Editing a nanobody against a fungal xylanase

The target is an endo-1,4-beta-xylanase from the mushroom Panaeolus cyanescens. The nanobody's site on it consists of strands rich in aromatic residues, together with neighbouring loops. All structures and binding effects described here are model predictions, and experiments might show something different.

Target sequence: MQLVSLLITTLLSASASLASPAGSKLVSRASTPNSYGVSNGFYYRWWTDGQGHSNATYTNGPGGSYTVDWTNSQGDLYGGKGWATSSPTRVAHYEGTFQPNGNAYLSLYGLNKSPYGDYRVLESYGTYNPTDYYPILGQVTCDGATYDVIDIIRYPEGLEPIIHQFYSVRNPKLPNGYVEGSIDLACHLAGWASLGLNVEVDTAYWQVVITEGYSSSGYSNITIS

Starting nanobody: EVQLVESGGGLVQAGGSLRLSCAASGRTFDIDIIGWFRQAPGKERTFVARITWIGGDTYYADSVKGRFTISRDNAKNTVYLQMNSLKPEDTAIYYCAALELGGFKPEYNYWGQGTQVTVSS

Predicted complex (target, then binder):
Amino acid sequence: MQLVSLLITTLLSASASLASPAGSKLVSRASTPNSYGVSNGFYYRWWTDGQGHSNATYTNGPGGSYTVDWTNSQGDLYGGKGWATSSPTRVAHYEGTFQPNGNAYLSLYGLNKSPYGDYRVLESYGTYNPTDYYPILGQVTCDGATYDVIDIIRYPEGLEPIIHQFYSVRNPKLPNGYVEGSIDLACHLAGWASLGLNVEVDTAYWQVVITEGYSSSGYSNITIS
Amino acid sequence: EVQLVESGGGLVQAGGSLRLSCAASGRTFDIDIIGWFRQAPGKERTFVARITWIGGDTYYADSVKGRFTISRDNAKNTVYLQMNSLKPEDTAIYYCAALELGGFKPEYNYWGQGTQVTVSS
């Protein structure tokens, strides 16, 4: 199981950092190794794309809590807690701290079975707002907030098959720092359907309240329920 | 890292069959899609088929639909491409590739070295 690796990696990272000579740039620490599993009754995932010398630490906390702390990461990373199988009627509650420095997301994440791809209910973000770059198809109102809806269509290798990435992007986003909210996924699914986007959640796939980063720094400490 | 190794290529007469294998190793729990691609001499690489790792859902290029079948054996971390009713235009190097969806931009980041399929008339 990956739990022993996470502990060992955390200790090695701290030790390596403390050994750096005075007057030199700090050497990048190794990131927490990719892993998944169950922590205190919640499914979790931690992943980096393996690019460059990322300095990213993922830590499972008590109950539904987790932290991600990353500095000058290169490439993609994500970490979060939730459920090993998705529910289209999920109501995810979260509370904590989200402090991005650069490109980062805080969202409810899962996969679409049809059309194939993934979705995000994006509660907050750092410097990159995807609605600045893709046509807004309409809005939905869920959990007392308004969300801009986009469908990002990807062509991996410039070829078929296509992948749909659906977003509900909170407008306004939750501010940096303290965050809390509820995400009623059924509300978003109904709202997307009213816009002509008939999305079937992949219920065999995991579903998490996730912190993501791309070539950035940041900190999150999120508890889900 | 994910490593992918193709096997099963060879020479076959038109109308014949071959089964290609793509064995995955390393961090295979991060794979969301395995796809097959092919590259004929002097041509660009083109999509053939893909299968989702967890759900087993398949998708095929029009040129192979009905003739090729993609499948998986999760216990062996292996994806197969059964190629039936082969035609000379199916001659190519066949590559498998793996895609992880969890990042900001999904791409096929891991590729095998390829296996040659030659279909004689």
């Amino acid at each position: 199981m990956q739990l022993v690796s996470l502990l060992i990696t955390t200790l090695l990272s701290a030790s390596a950092s403390l050994a750096s000579p005075a007057g030199s740039k700090l050497v990048s620490r190794a990131s927490t190794p990719n892993s998944y599993g169950v922590s205190n009754g919640f499914y979790y995932r931690w992943w980096t794309d393996g690019q460059g010398h990322s300095n990213a630490t993922y830590t499972n906390g008590p109950g539904g809590s987790y932290t991600v702390d990353w500095t000058n990461s290169q490439g993609d990373l994500y970490g979060g807690k939730g459920w090993a199988t998705s529910s289209p009627t999920r109501v995810a509650h979260y509370e904590g701290t989200f402090q991005p420095n650069g490109n980062a997301y805080l969202s409810l994440y899962g996969l679409n079975k049809s059309p194939y791809g993934d979705y995000r209910v994006l509660e907050s973000y750092g410097t990159y707002n995807p609605t600045d770059y893709y046509p807004i198809l309409g809005q939905v109102t869920c959990d007392g907030a308004t969300y801009d809806v986009i469908d990002i269509i990807r062509y991996p290798e410039g070829l078929e098959p296509i992948i749909h990435q659906f977003y509900s992007v909170r407008n306004p986003k939750l501010p940096n720092g303290y965050v809390e909210g509820s995400i009623d996924l059924a509300c978003h699914l109904a709202g997307w359907a009213s816009l002509g986007l008939n999305v079937e959640v992949d219920t065999a796939y995991w579903q998490v309240v996730i912190t993501e980063g791309y070539s950035s720094s940041g900190y999150s400490n999120i508890t889900i329920s | 890292e994910v490593q992918l190794v193709e096997s099963g290529g060879g020479l076959v007469q038109a109308g014949g069959s071959l089964r290609l294998s793509c064995a995955a190793s390393g961090r295979t729990f991060d794979i969301d899609i395995i796809g097959w691609f092919r590259q004929a001499p002097g041509k660009e690489r083109t999509f053939v088929a893909r299968i989702t790792w967890i759900g087993g859902d398949t998708y095929y290029a029009d040129s192979v639909k009905g003739r090729f079948t993609i499948s998986r054996d999760n216990a062996k971390n292996t994806v197969y491409l059964q190629m039936n009713s082969l035609k000379p235009e199916d001659t190519a190097i066949y590559y498998c590739a793996a895609l992880e969806l969890g990042g900001f931009k999904p791409e096929y980041n891991y590729w095998g070295q390829g296996t040659q399929v030659t279909v004689s008339s």

Residues are numbered sequentially along each chain, not by an antibody scheme. Edited residues always belong to the binder. Each candidate is made from and compared with the reference, the best design so far.

The first candidate carries Leu101→Met in CDR3, where leucine rests against target Leu111, Tyr116 and Ile163. The edit is expected to enhance affinity and enters the reference. Methionine keeps Leu111 and Ile163 and trades Tyr116 for target Gly117 and Asp118, suggesting that a flexible, unbranched chain fits this surface better.

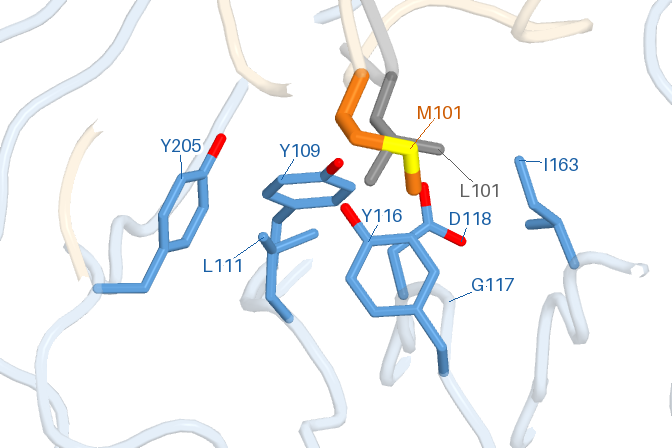
Leu101→Met near target Leu111, Asp118 and Ile163, with the old side chain gray, the new one orange and target residues blue. Here and below, any dashes link polar atoms that lie close in one sampled model; the discussion ignores those that don't recur across predictions.

Asn109→Arg changes a CDR3 residue that has no lasting contact with the target. This candidate ranks better and becomes the reference. Arginine reaches target Trp47, and binder Asp30 gains a salt bridge with target Arg45. The longer side chain probably helps by spanning a gap that asparagine cannot.

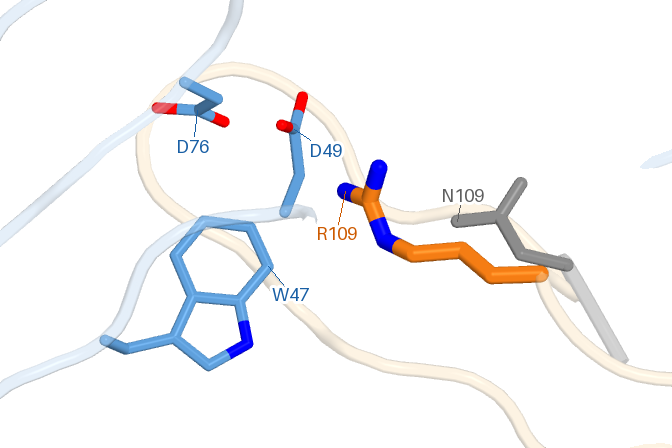
Asn109→Arg with target Trp47, Asp49 and Asp76.

Arg27→Ser, Phe29→Tyr and Met101→Gln come together. In CDR1, Arg27 touches target Asn34 and hydrogen-bonds to the Thr48 backbone, while Phe29 lies along target Asn34, Ser35 and Tyr36. Met101 sits against target Leu111 and Ile163. The combination is predicted to be harmful and is dropped. Serine loses its hold, tyrosine keeps the ring's contacts, and glutamine bonds to the target Gly117 backbone but leaves Ile163. Either loss could be responsible.

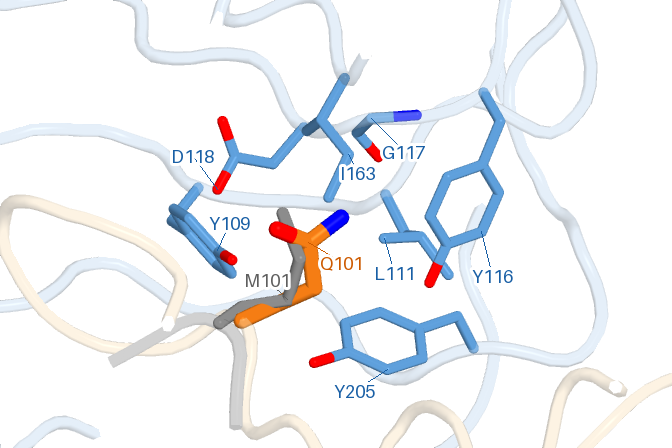
Met101→Gln with target Leu111, Tyr116, Gly117 and Ile163.

Ile33→Ala shortens a CDR1 side chain that leans on target Tyr116. The result is superior by the score, so alanine stays. It only grazes Tyr116, but binder Arg50 and Leu99 now meet that ring. Removing bulk may let these neighbours settle closer.

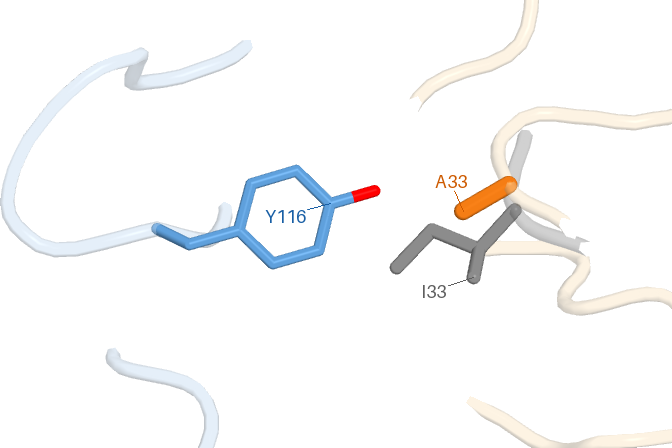
Ile33→Ala beside target Tyr116.

The next candidate combines Asp32→Asn in CDR1, Ile54→Tyr in CDR2 and Arg109→Asn. Asp32 and Ile54 both make backbone hydrogen bonds to target Tyr205, Ile54 also lies against Ala204 and Tyr205, and Arg109 now touches target Asp49. It ranks worse, and the reference stands. Asn32 adds contact with Tyr205, but Tyr54 loses Ala204 and the hydrogen bond, and Asn109 has no steady partner. The cost cannot be assigned to one edit.

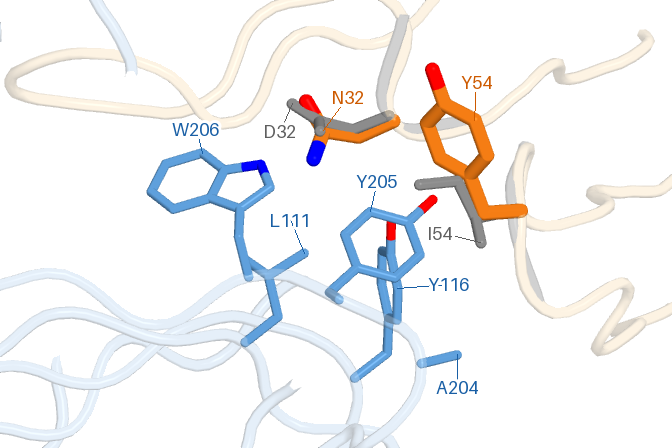
Asp32→Asn and Ile54→Tyr near target Ala204 and Tyr205.

Asp32→Tyr alone places a ring on the residue whose backbone bonds to target Tyr205. This is expected to reduce affinity and is not kept. Tyrosine retains the bond and touches target Leu111, Tyr116 and Tyr205, while binder Met101 loses the contact it has by now with Tyr116. The added surface may not repay a disturbed neighbour or the missing charge.

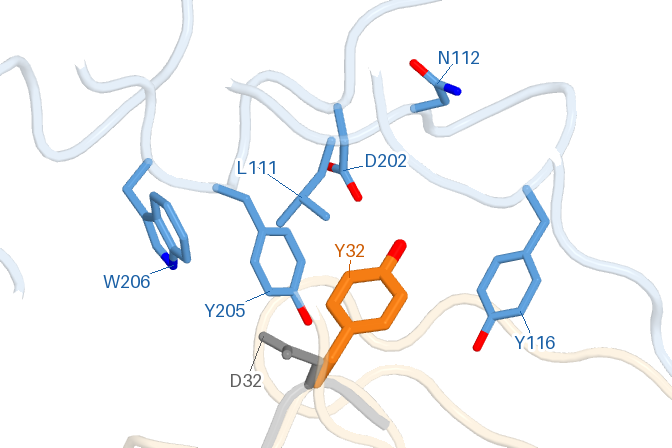
Asp32→Tyr among target Leu111, Tyr116 and Tyr205.

In CDR2, Ile54→Leu, Asp57→Thr and Tyr59→Phe are made together. Ile54 meets target Ala204 and Tyr205, Asp57 forms a salt bridge with target Lys113 close to Asp202, and Tyr59 rests on target Pro161. The set is predicted to be advantageous, and all three are carried forward. The new residues touch Tyr205, Lys113 and Pro161, respectively. Relief of repulsion from Asp202 may outweigh the lost salt bridge, although no edit is tested alone.

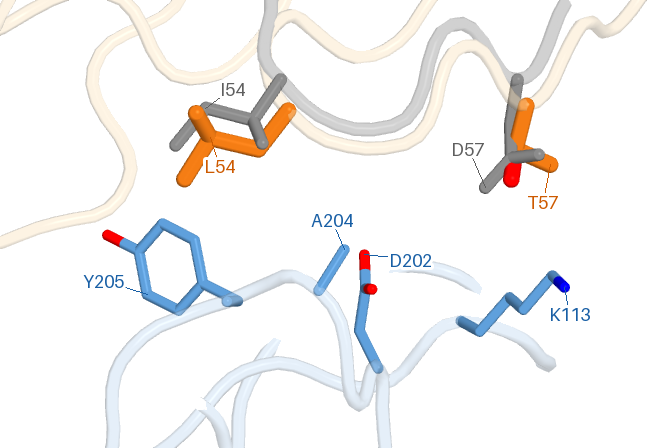
Ile54→Leu and Asp57→Thr with target Lys113, Asp202, Ala204 and Tyr205.

Phe29→Val, Asp32→Phe and Pro106→Tyr span CDR1 and CDR3. Phe29 covers target Asn34 to Tyr36, Asp32 touches target Tyr205, and Pro106 meets target Arg154, Pro156 and Ile163. The candidate ranks far worse and is discarded. Valine keeps only Tyr36, Phe32 adds target Leu111 and Tyr116, and Tyr106 exchanges Arg154 and Pro156 for hydrogen bonds to target Tyr109 and Asp118. The new contacts apparently fail to replace the old fit.

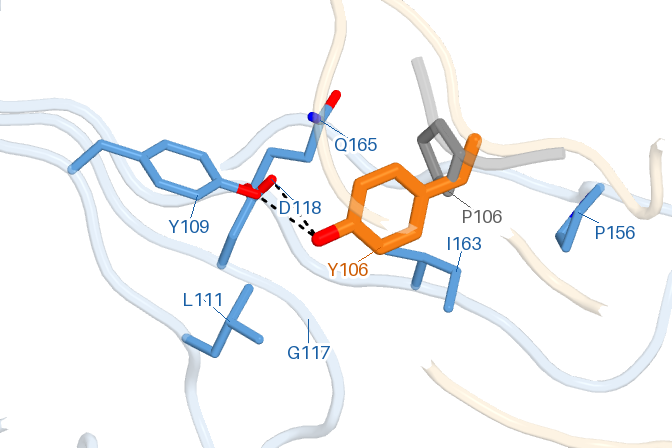
Pro106→Tyr with target Tyr109, Asp118, Pro156 and Ile163.

Thr52→Ile alters a CDR2 residue lying against target Tyr116. It is predicted to be severely damaging, so threonine remains. Isoleucine still touches Tyr116, while binder Asp30 loses its salt bridge with target Arg45. Extra bulk might shift the binder, but the local contacts do not explain so large an effect.

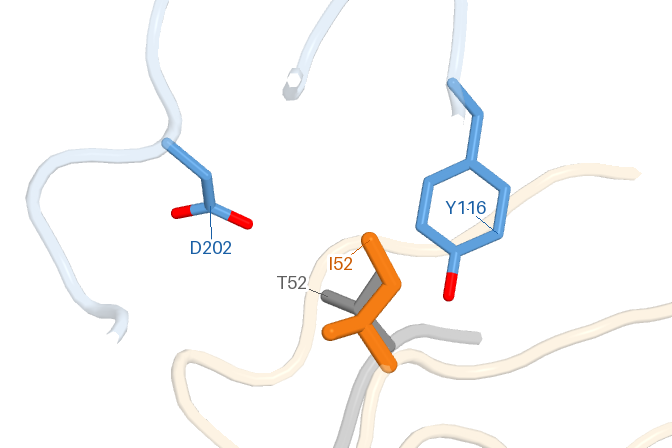
Thr52→Ile near target Tyr116 and Asp202.

Lys105→Arg keeps the positive charge of a CDR3 residue that touches target Arg154. The edit is predicted to be harmless but no improvement, and the reference is unchanged. Arginine holds the same contact with its charge close to that of Arg154, which presumably offers no advantage.

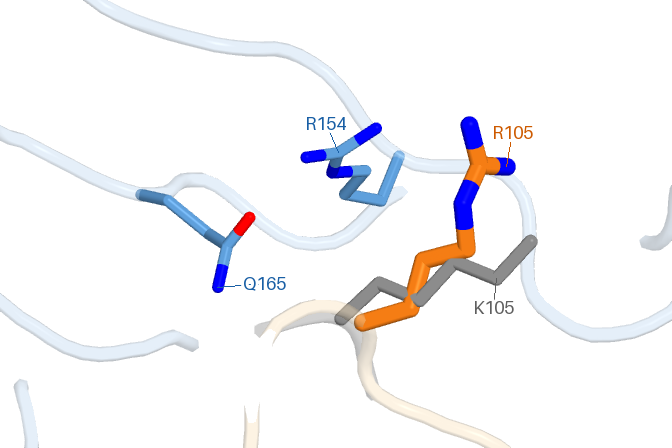
Lys105→Arg beside target Arg154 and Gln165.

Pro106→Val replaces the proline lying against target Arg154, Pro156 and Ile163. It ranks about the same, and proline is retained. Valine touches only Ile163, while the binder's framework residues Phe37 and Arg45 engage target Glu157. These gains may offset the losses.

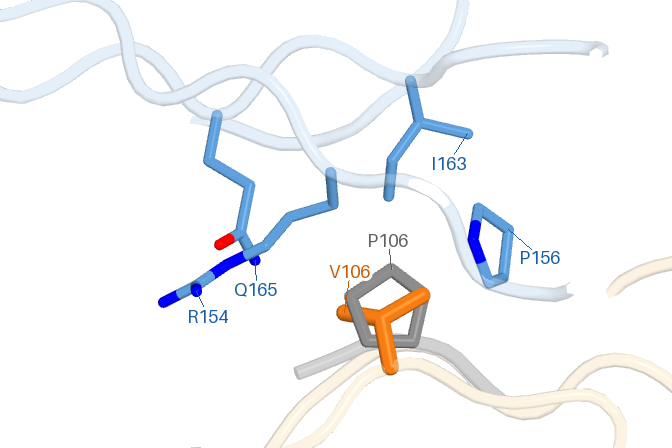
Pro106→Val with target Arg154, Pro156 and Ile163.

Gly103→Asp adds a side chain where the CDR3 backbone hydrogen-bonds to target Arg120. By the score this candidate is inferior, and it is set aside. The bond survives, but aspartate presses against target Trp47 and Asp76, and binder Phe104 loses its backbone bond to Asp76. Crowding and repulsion between the two acids are plausible causes.

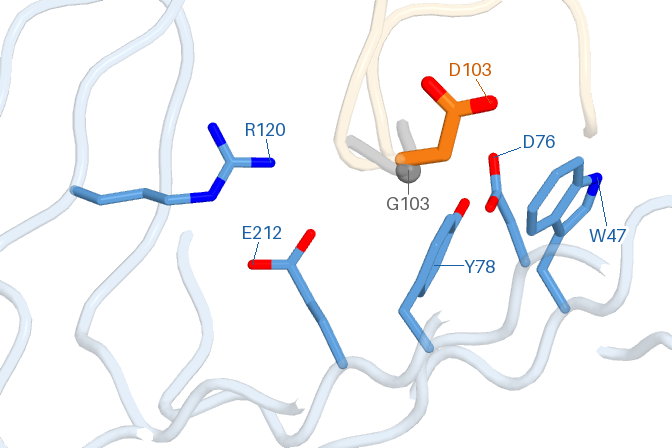
Gly103→Asp with target Trp47, Asp76 and Arg120.

Another candidate joins Asp30→Tyr, Phe59→Tyr and Pro106→Leu. Asp30 pairs with target Arg45, Phe59 rests on target Pro161, and Pro106 meets target Arg154, Pro156 and Ile163. Together they are expected to reduce affinity sharply, and none is kept. Tyr30 gains packing and bonds to the target backbone but gives up the salt bridge, and binder Phe29 loses contacts alongside it. Tyr59 leaves Pro161, and Leu106 keeps only Ile163. Disruption of CDR1 is one possible cause among several.

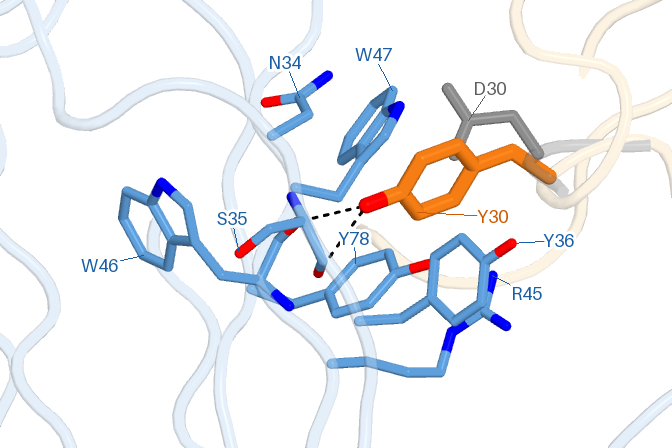
Asp30→Tyr with target Asn34, Ser35, Arg45 and Trp47.

Leu54→Ile and Thr57→Asp restore starting residues at target Tyr205 and Lys113, while Met101→Phe changes the residue touching target Leu111, Tyr116 to Asp118, and Ile163. The trio ranks worse and is not adopted. Phenylalanine keeps methionine's partners, Ile54 regains target Ala204, and Asp57 recovers both its salt bridge and its closeness to target Asp202. Binder Phe29 and Asp30 lose their bonds to target Arg45, hinting at a wider shift.

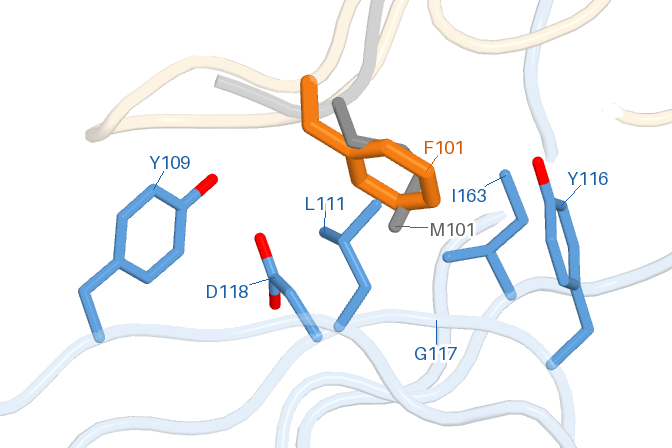
Met101→Phe with target Leu111, Tyr116, Asp118 and Ile163.

Lys105→Tyr puts a neutral ring in place of the lysine beside target Arg154. The change is predicted to be tolerated, without gain, so lysine stays. Tyrosine keeps Arg154, reaches target Tyr214 and makes a backbone bond to target Asp76. As arginine also makes little difference, this position seems permissive.

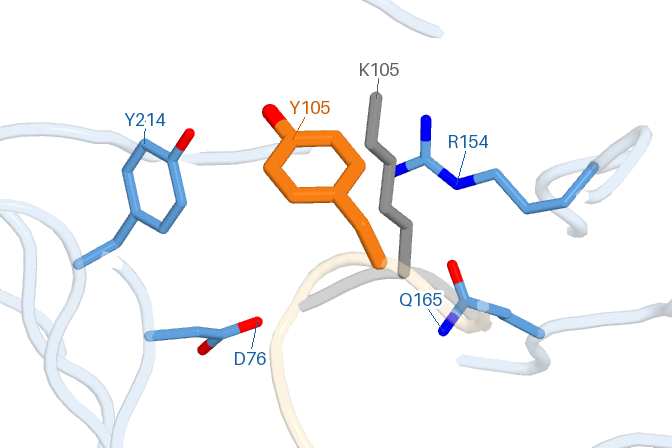
Lys105→Tyr with target Asp76, Arg154 and Tyr214.

Asp32→Asn, now on its own, removes the charge from the residue touching target Tyr205. It is predicted to be harmful, and aspartate remains. Asparagine adds a hydrogen bond to Tyr205, yet binder Met101 leaves target Tyr116, as it does with tyrosine at position 32. Aspartate may help organize this region, though it has no evident salt-bridge partner.

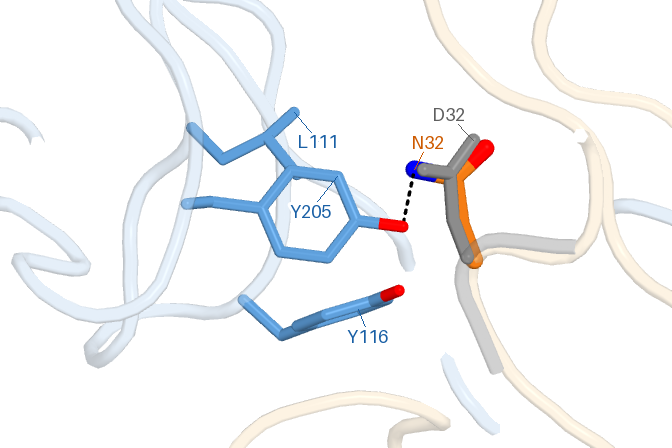
Asp32→Asn near target Leu111, Tyr116 and Tyr205.

Gly103→Tyr installs a ring at the glycine whose backbone bonds to target Arg120. The candidate ranks worse and is dropped. Tyrosine loses that bond and contacts target Asp76, Asn103, Tyr105 and Tyr214, while binder Phe104 loses its links to the first three. The new ring appears to compete with its neighbour for the same space.

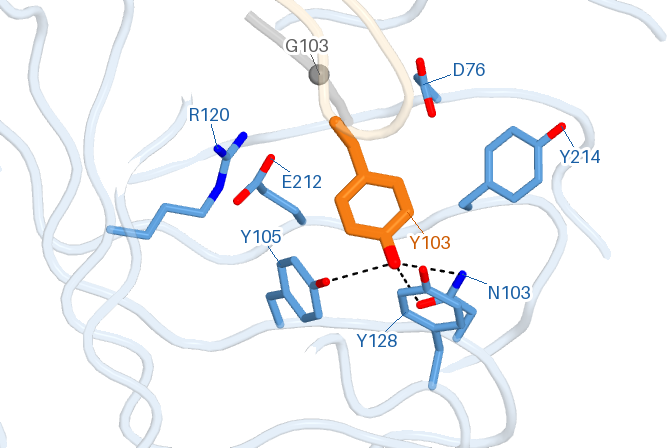
Gly103→Tyr with target Asp76, Asn103, Tyr105 and Tyr214.

The best design overall carries Ile33→Ala, Ile54→Leu, Asp57→Thr, Tyr59→Phe, Leu101→Met and Asn109→Arg. It ranks far better than the start, and its interface is predicted with confidence.

Final nanobody: EVQLVESGGGLVQAGGSLRLSCAASGRTFDIDAIGWFRQAPGKERTFVARITWLGGTTFYADSVKGRFTISRDNAKNTVYLQMNSLKPEDTAIYYCAALEMGGFKPEYRYWGQGTQVTVSS

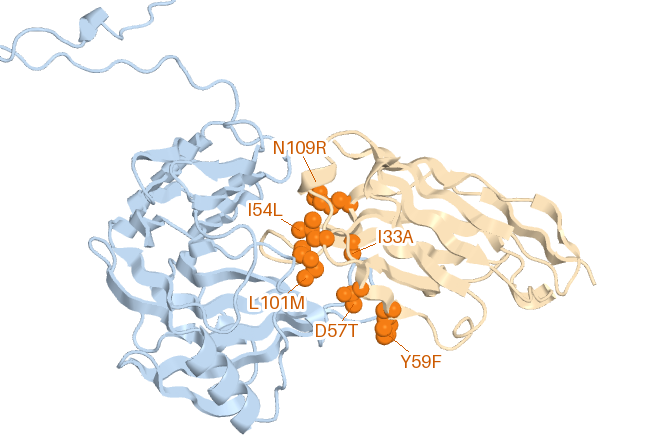
The final complex, with the target pale blue, the binder pale orange and side chains that differ from the start as orange spheres.

Against this target, the predictions favor a CDR3 with flexible, hydrophobic Met101 against target Leu111, Tyr116 and Ile163, and a long Arg109 reaching toward target Trp47 and Asp49. They favor glycine at binder position 103, apparently leaving Phe104 room to lie against target Tyr105 and Tyr214. Binder position 105 accepts lysine, arginine or tyrosine, and 106 accepts proline or valine.

In CDR1, the preferred pattern is aromatic Phe29 along target Asn34 to Tyr36, acidic Asp30 paired with target Arg45, Asp32 beside target Tyr205 and a small Ala33. In CDR2 it is Thr52 against target Tyr116, with Leu54, uncharged Thr57 and Phe59. The evidence for positions 29, 30, 54, 57 and 59 comes only from combined edits. The predictions argue against isoleucine at 52, asparagine or tyrosine at 32, and aspartate or tyrosine at 103, and more broadly against a larger side chain that takes over a neighbour's contacts.